# Editing an antibody Fv against a bacterial stress protein

The target was a bacterial stress protein, or possibly one domain of it. Its site consisted mainly of two acidic loops, bordered by a helix and neighbouring strands.

Target sequence: MVEPEVTSEEMKKEEKELLRHMVIFKFKDDASEEAVARLNDSFNDLPNHIPVIKDFEWGLNDSPESFDQDFTHCYMITFHSEKDRDSVYTPHPKHQEFVASLQPHLGKVFVVDYWAK

Starting Fv: VH: QVQLVQSGAEVKKPGASVKVSCKAFGYGITYRIMHWVRQAPGQGLEWVGWIKIWMDKTNYAQKFQGRVTMTRDTSISTAYMELSRLRSDDTAVYYCARNSDDNPAKMIWGQGTMVTVSS VL: DIQMTQSPSSVSASVGDRVTIACRASESIFDFLNWYQQRPGKAPQLLIYAADNLESGVPSRFSGSGSGTDFTLTINSLQPEDFATYYCQQYKIKVLTFGGGTKLEIK

Structure prediction before any mutation:
């Protein structure tokens, strides 16, 4: 009945601790539009299977500047801890399935992780 | 090895439209930016606009706004530039150009399409 | 938009000469600057990228320098095949702009 109680200060700390996992793709020129759409849908579906994903957003690259190395698809995934990312998200079967389906179509990837300030 | 092959020369009267095609051989164009650049006889290079093919978004130089339309058909790896309400000062060679696979600085250019507008 | 000012508009030189062409951007473009060579009736061909990197197959007599707003193309010991028009082009932003060109003519 009663859940383990998290103190008010621990709840506020967890909400302030935002670990951003930024993932940016450029697909191979020969990647089909249907395959990329399915990959995008699959990535967007991960939050429904992986509860440690506290926030998920994505978009197409609309940068007017050439600092973007021609990446096209941008994703931001938010966790509250390294343990959630490293021990739950990374090994999760749904994440692993996504990575496997992505591999044949991926031209390059850029990944940055940081604690939001 | 990507090659860009453009449609043939066009002779048009003022007020007409022209549509130039640019077909990529070797690879698809879906995840690329295609630029269009023109060069009037004896003049320098002038950027006309780009299309970000993966999002079907265009950006045109101000002087071409309302007269140019850039489109694509990814199923045949072809980009298009259409220029309407032609004037004699639109006489130029029109080039398509895209970034290379591994360096956005490096451009691959089509052979050019001469468009002549004369009354 | 970023304006590119190229000078001189033309230069006459002899085989063996050293020629310097200048290009100035209206705002900093860091090193996002290309140089092209164009022969009559042909598409421009990339000569130098990122201000000072020679494209594959380009002779070492060509060199580029500069960063920010001021850039230079230098051709040491001109050869007959170097008589062409040269353009600088910024790519710091995807709205591309070109210098006005420098026509290099045999004296």
């Amino acid at each position: 009945m009663v859940e383990p109680e998290v103190t008010s200060e621990e709840m506020k700390k967890e909400e302030k601790e935002l670990l951003r996992h930024m993932v940016i793709f450029k697909f191979k020129d020969d990647a089909s539009e249907e395959a990329v759409a399915r990959l995008n849908d699959s990535f967007n579906d991960l939050p429904n299977h992986i509860p440690v994903i506290k926030d998920f957003e994505w978009g197409l690259n609309d940068s007017p500047e050439s600092f973007d190395q021609d990446f096209t698809h941008c994703y931001m995934i938010t966790f509250h801890s390294e343990k959630d990312r490293d021990s739950v998200y990374t090994p999760h079967p749904k994440h692993q399935e996504f990575v496997a389906s992505l591999q044949p179509h991926l031209g390059k990837v850029f990944v940055v992780d940081y604690w939001a300030k | 090895q990507v090659q860009l092959v453009q449609s043939g020369a066009e002779v048009k009267k003022p007020g007409a439209s022209v549509k130039v095609s640019c077909k990529a051989f070797g690879y698809g164009i879906t995840y690329r930016i295609m630029h269009w650049v023109r060069q009037a006889p004896g003049q320098g290079l002038e950027w006309v606009g780009w299309i970000k093919i993966w999002m079907d978004k265009t950006n045109y130089a101000q002087k071409f706004q309302g007269r140019v339309t850039m489109t694509r058909d990814t199923s045949i790896s072809t980009a298009y530039m259409e220029l309407s309400r032609l004037r004699s000062d639109d006489t130029a060679v029109y080039y398509c150009a895209r970034n290379s696979d591994d360096n956005p600085a490096k451009m691959i250019w089509g052979q050019g399409t001469m468009v002549t507008v004369s009354s | 938009d970023i304006q590119m000012t190229q000078s001189p508009s033309s230069v006459s030189a002899s085989v063996g000469d050293r020629v310097t062409i200048a290009c100035r951007a209206s705002e900093s473009i860091f090193d996002f600057l290309n140089w092209y060579q164009q022969r009559p009736g042909k598409a421009p061909q990339l000569l130098i990228y990122a201000a000072d990197n020679l494209e594959s197959g380009v002779p070492s007599r060509f060199s580029g320098s500069g960063s920010g707003t001021d850039f230079t193309l230098t051709i040491n010991s001109l050869q007959p095949e170097d008589f062409a028009t040269y353009y600088c082009q910024q790519y710091k932003i995807k709205v591309l702009t070109f210098g006005g060109g420098t026509k290099l003519e045999i004296k």

All structures and effects on binding described here came from a prediction model, not from experiments. Antibody residues are marked HC or LC for the heavy or light chain and numbered sequentially along each; unmarked residues belong to the target.

## LC CDR3 and the heavy chain around Asp29

The first variant was LC Y91F/I93T. LC Tyr91 hydrogen-bonded to Ser66 through its backbone, while LC Ile93 only grazed Pro64, Glu65 and Ser66. Predicted affinity was essentially unchanged, and the starting design remained the baseline. The contacts stayed the same too, consistent with a backbone bond having no need of the tyrosine hydroxyl.

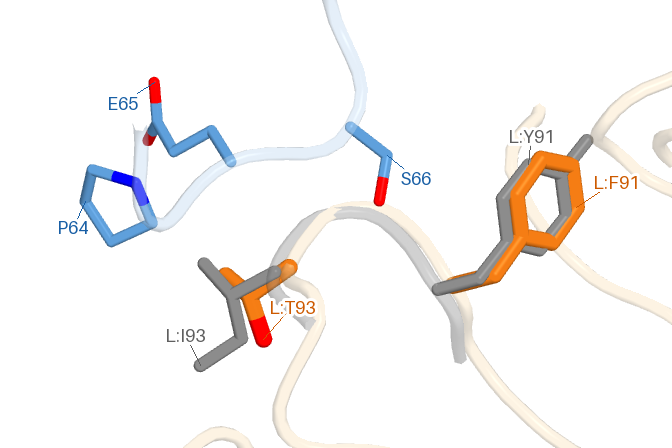
LC Y91F/I93T beside Pro64, Glu65 and Ser66, with old side chains gray, new ones orange and target residues blue. Dashes in these pictures mark polar contacts in a single prediction; the text counts only contacts that most of the models share.

HC T30S/D101E changed a threonine resting against Glu33 and an aspartate near the like-charged Asp29. The modelled interaction became much stronger, making this the baseline. HC Ser30 added a hydrogen bond to Glu33, and HC Glu101 packed against Asp29 despite its charge. HC Gly28 and HC Trp54 gained bonds to the target backbone and HC Arg32 a salt bridge to Asp70, while HC Tyr31 lost its bond to Lys26. The heavy chain seemed to settle more snugly, though neither edit could be credited alone.

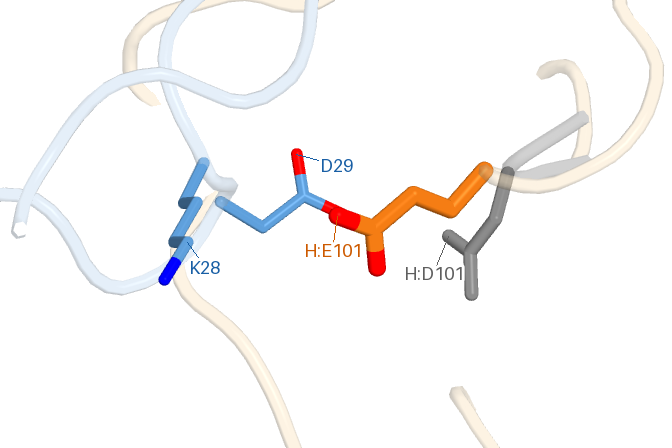
HC D101E next to Lys28 and Asp29.

HC Y27K/R98Q with LC Y91A replaced a ring lying against Asp29, an arginine salt-bridged to it, and the tyrosine whose backbone bonded to Ser66. This was expected to reduce affinity sharply. HC Lys27 and LC Ala91 preserved their contacts, but HC Gln98 made no steady one, and the bridge from HC Arg32 to Asp70 disappeared. Lost charge pairing was a plausible cause.

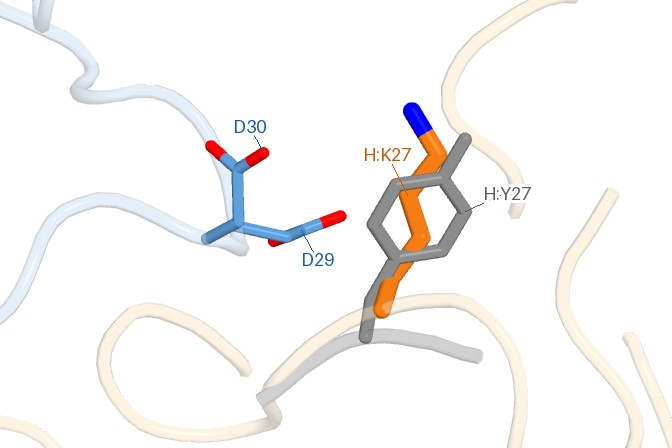
HC Y27K alongside Asp29 and Asp30.

## HC CDR2 and LC CDR3 along Leu60 to Phe67

The next variant combined HC M55I/E101D with LC K92L. HC Met55 lay on Leu60 and Asp62, HC Glu101 touched Asp29, and LC Lys92 had a salt bridge to Glu65 and a backbone bond to Ser66. Predicted binding weakened greatly. The Fv could not be placed reliably, so there were no new contacts to interpret, although leucine could not have kept the salt bridge.

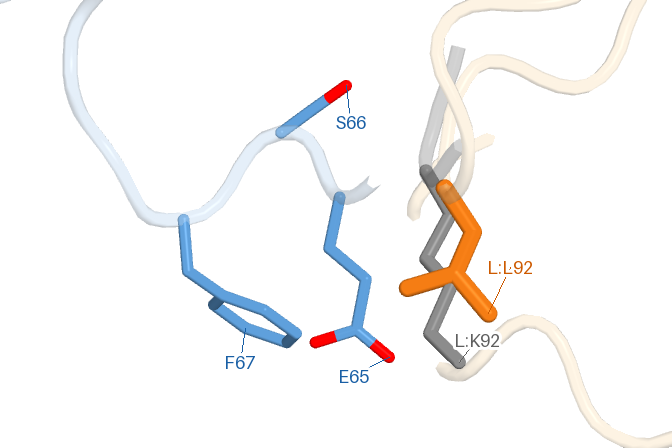
LC K92L with Glu65, Ser66 and Phe67.

HC M55I/P104G changed the same methionine and a proline that brushed Asp70. The modelled interaction got far weaker. Both replacements kept the old contacts, yet HC Tyr31 shifted from Ala31 and Ser32 towards His73. Branching in isoleucine or added flexibility from glycine might have disturbed the fit; the local contacts gave no answer.

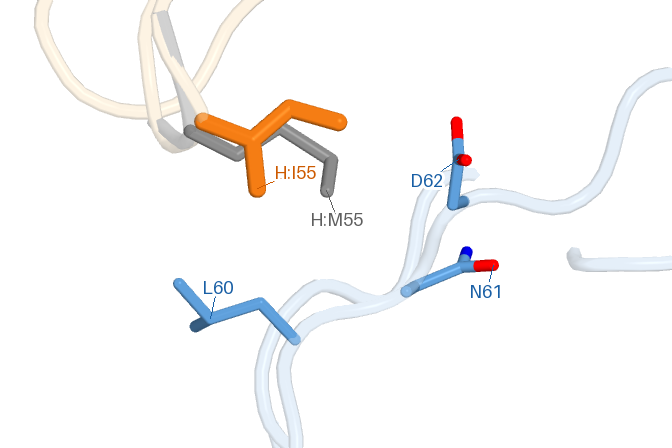
HC M55I near Leu60, Asn61 and Asp62.

In LC K92Y/I93W, aromatics replaced the lysine paired with Glu65 and its loosely engaged neighbour. A large loss of affinity was predicted. Both rings packed against Glu65, and LC Tyr92 also hydrogen-bonded to it and touched Phe67. The extra packing may have failed to repay the lost salt bridge, or the bulk may have strained the fit.

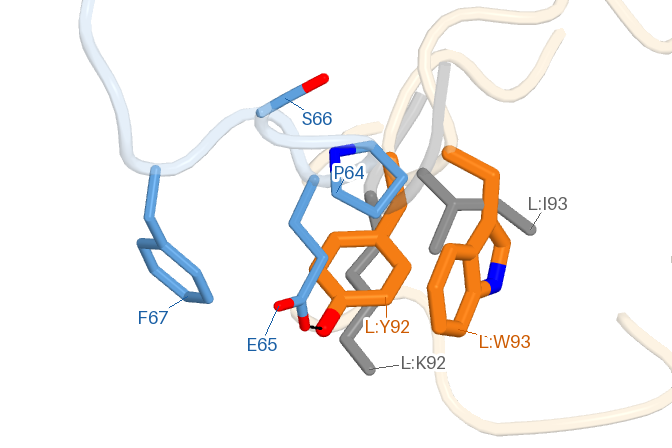
LC K92Y/I93W along Pro64, Glu65, Ser66 and Phe67.

HC W54Y/M107L came with LC Y91F. HC Trp54 covered Leu60, Asn61 and Thr72 and bonded to the Asn61 backbone; HC Met107 had no steady contact, and LC Tyr91 bonded to Ser66. The combination was expected to enhance affinity and became the baseline. HC Tyr54 retained the hydrogen bond and the packing with Leu60 and Thr72, while contacts at the other edited positions were unchanged. HC Arg32 gained a bond to the Phe27 backbone, HC Ser30 lost its bond to Glu33, and HC Tyr31 left Ala31. The smaller ring may have fitted better, or HC Leu107 may have helped indirectly.

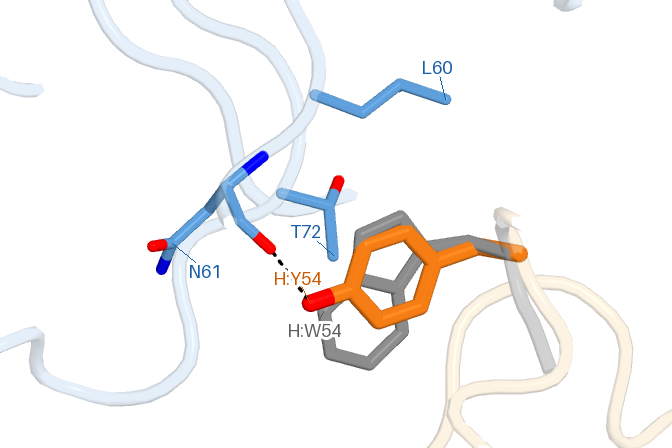
HC W54Y among Leu60, Asn61 and Thr72.

HC R32K/M55F altered the arginine holding Asp29 and the Phe27 backbone, along with the methionine over Leu60 and Asp62. Computed affinity fell steeply, and no dependable binding mode emerged. Lysine offers fewer hydrogen-bonding arrangements than arginine, and phenylalanine is stiffer than methionine; either could have mattered.

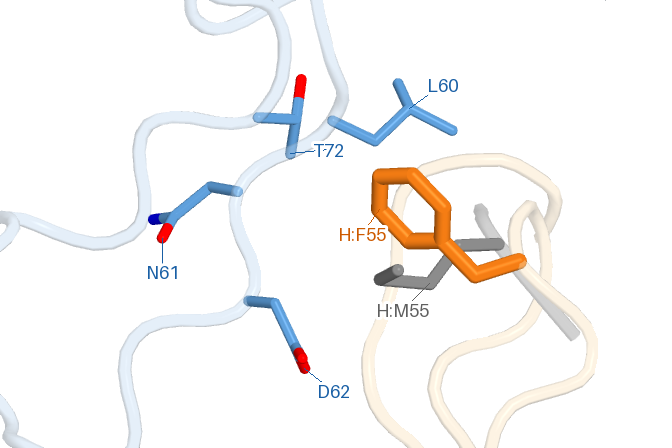
HC M55F laid onto the earlier design's pose, with Leu60, Asn61, Asp62 and Thr72.

HC Y27K/Y54Q with LC K92S replaced the ring on Asp29, the ring on Leu60 and Thr72, and the lysine bridging to Glu65. The modelled interaction was much weaker, with the Fv's position left uncertain. Removing two aromatic surfaces and a charge pair together probably gave up too much.

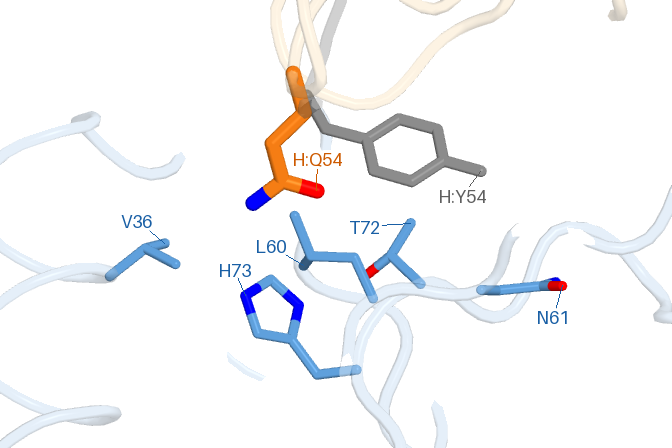
HC Y54Q shown with Val36, Leu60, Asn61, Thr72 and His73.

## The CDR1 loops and HC CDR3

HC Y31H with LC I93T changed a tyrosine then lying against Glu33, Val36 and His73, and the isoleucine skimming Pro64 to Ser66. The modelled interaction got stronger, and both edits entered the baseline. HC His31 nestled against Phe27, Ala31 and Val36 and bonded to the Ala31 backbone. LC Thr93 remained peripheral, as in the neutral first variant, so the compact histidine was the likelier contributor.

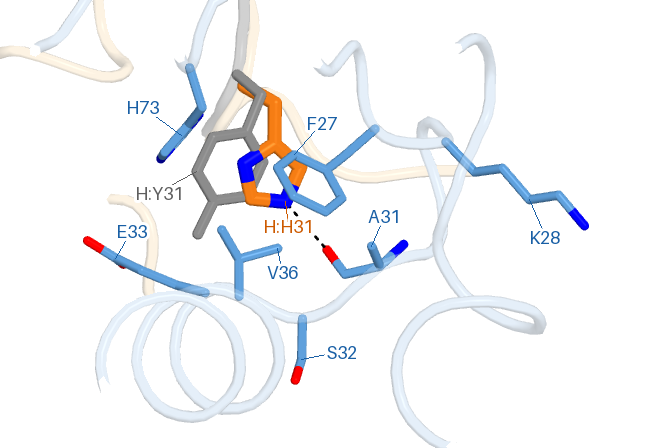
HC Y31H amid Phe27, Ala31, Glu33, Val36 and His73.

HC Y27A with LC F32L trimmed two aromatics, the first touching Asp29 and Asp30, the second Ser66 and Phe67. This was expected to reduce affinity. HC Ala27 reached only Asp29 and LC Leu32 only Phe67, and HC Gly28 lost its backbone bond to Asp29. The smaller side chains apparently covered these loops less well.

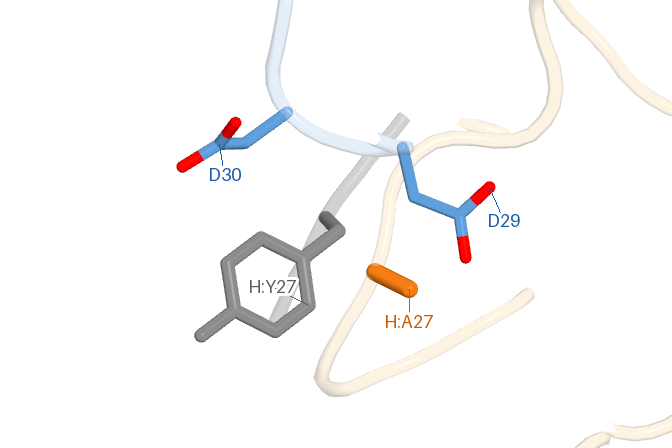
HC Y27A beside Asp29 and Asp30.

HC P104L with LC F30L put leucines in place of a proline on Gln69 and a phenylalanine on Phe67. Predicted binding became far weaker. Both contacts survived and HC Leu104 also reached Asp70, but HC Asn99 lost its hydrogen bond to that residue. A greasy group beside the carboxylate, a looser loop or the loss of aromatic pairing could each have contributed.

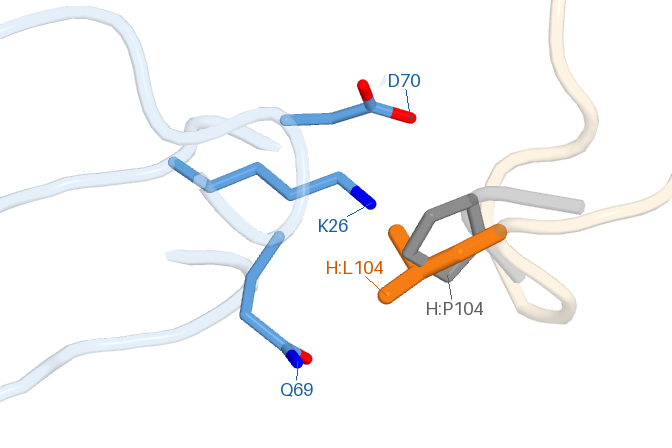
HC P104L near Lys26, Gln69 and Asp70.

HC H31Y/I53L reverted the histidine seated on Phe27, Ala31 and Val36 and changed an isoleucine with no steady target contact. The modelled interaction weakened. HC Tyr31 returned to Glu33, Val36 and His73 without the Ala31 bond, while HC Leu53 stayed out of contact. This again suggested a preference for histidine, although an indirect effect of the leucine remained possible.

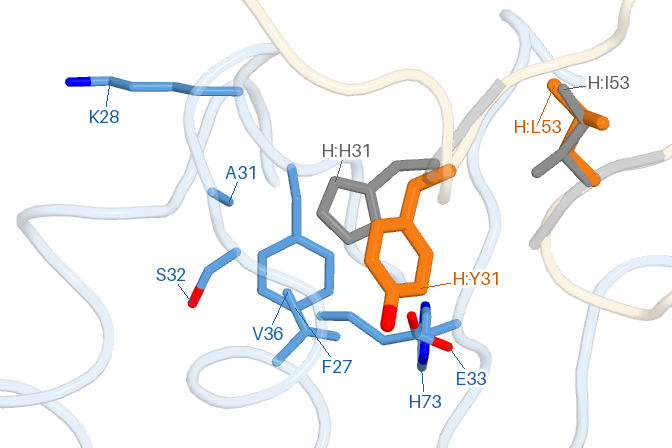
HC H31Y/I53L with Phe27, Ala31, Glu33, Val36 and His73.

HC R98S/N99D replaced the arginine paired with Asp29 and the asparagine bonded to Asp70. The pair was expected to reduce affinity greatly. HC Ser98 made no steady contact, and HC Asp99 gained a salt bridge to Lys26 but sat close to Asp70. Making the loop more negative probably suited this acidic surface poorly.

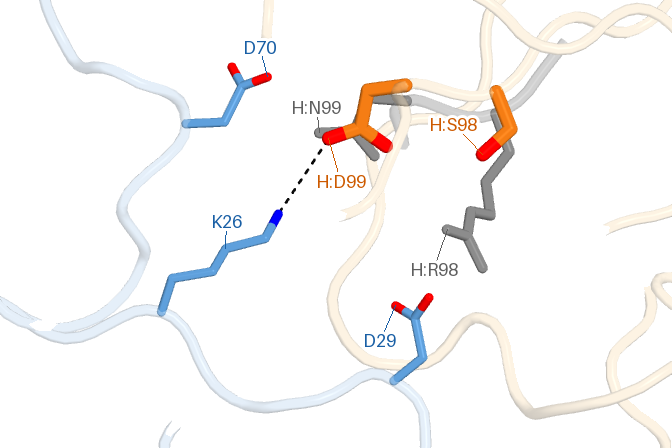
HC R98S/N99D facing Lys26, Asp29 and Asp70.

## The whole interface

The best design carried HC T30S/Y31H/W54Y/D101E/M107L and LC Y91F/I93T, and its modelled interaction was far stronger than that of the starting Fv.

Final Fv: VH: QVQLVQSGAEVKKPGASVKVSCKAFGYGISHRIMHWVRQAPGQGLEWVGWIKIYMDKTNYAQKFQGRVTMTRDTSISTAYMELSRLRSDDTAVYYCARNSEDNPAKLIWGQGTMVTVSS VL: DIQMTQSPSSVSASVGDRVTIACRASESIFDFLNWYQQRPGKAPQLLIYAADNLESGVPSRFSGSGSGTDFTLTINSLQPEDFATYYCQQFKTKVLTFGGGTKLEIK

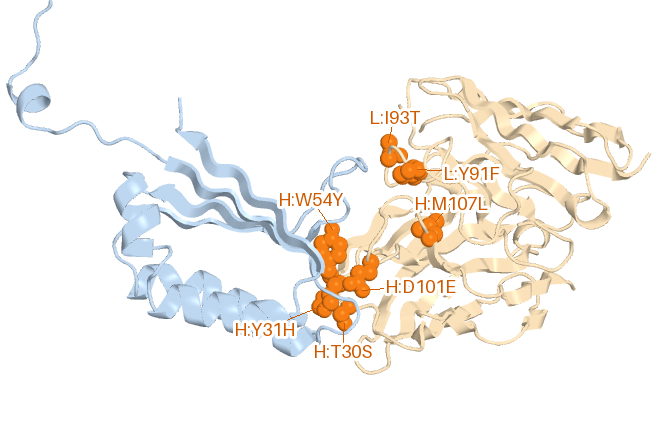
The final complex, with the target pale blue, the Fv pale orange and side chains that differ from the start as orange spheres.

The predictions favored positive partners for the target's carboxylates: HC Arg32 and HC Arg98 for Asp29, HC Lys52 and HC Lys57 for Asp62, LC Lys92 for Glu65, and LC Lys94 for Asp68 and Asp70. Among those lysines, only LC Lys92 was ever varied. Neutral HC Asn99 suited Asp70, while HC Glu101 showed that an acid could be accommodated beside Lys28 and Asp29.

For shape, they favored small HC Ser30 and compact HC His31 near the helix, HC Tyr54 and flexible HC Met55 over Leu60, HC Pro104 against Gln69, and aromatic cover from HC Tyr27, LC Phe30 and LC Phe32. Because edits always came in groups, these individual preferences remained inferences. The predictions argued against removing the salt bridges to Asp29 and Glu65, trading interface rings for non-aromatic side chains, or putting a branched or rigid residue at HC position 55.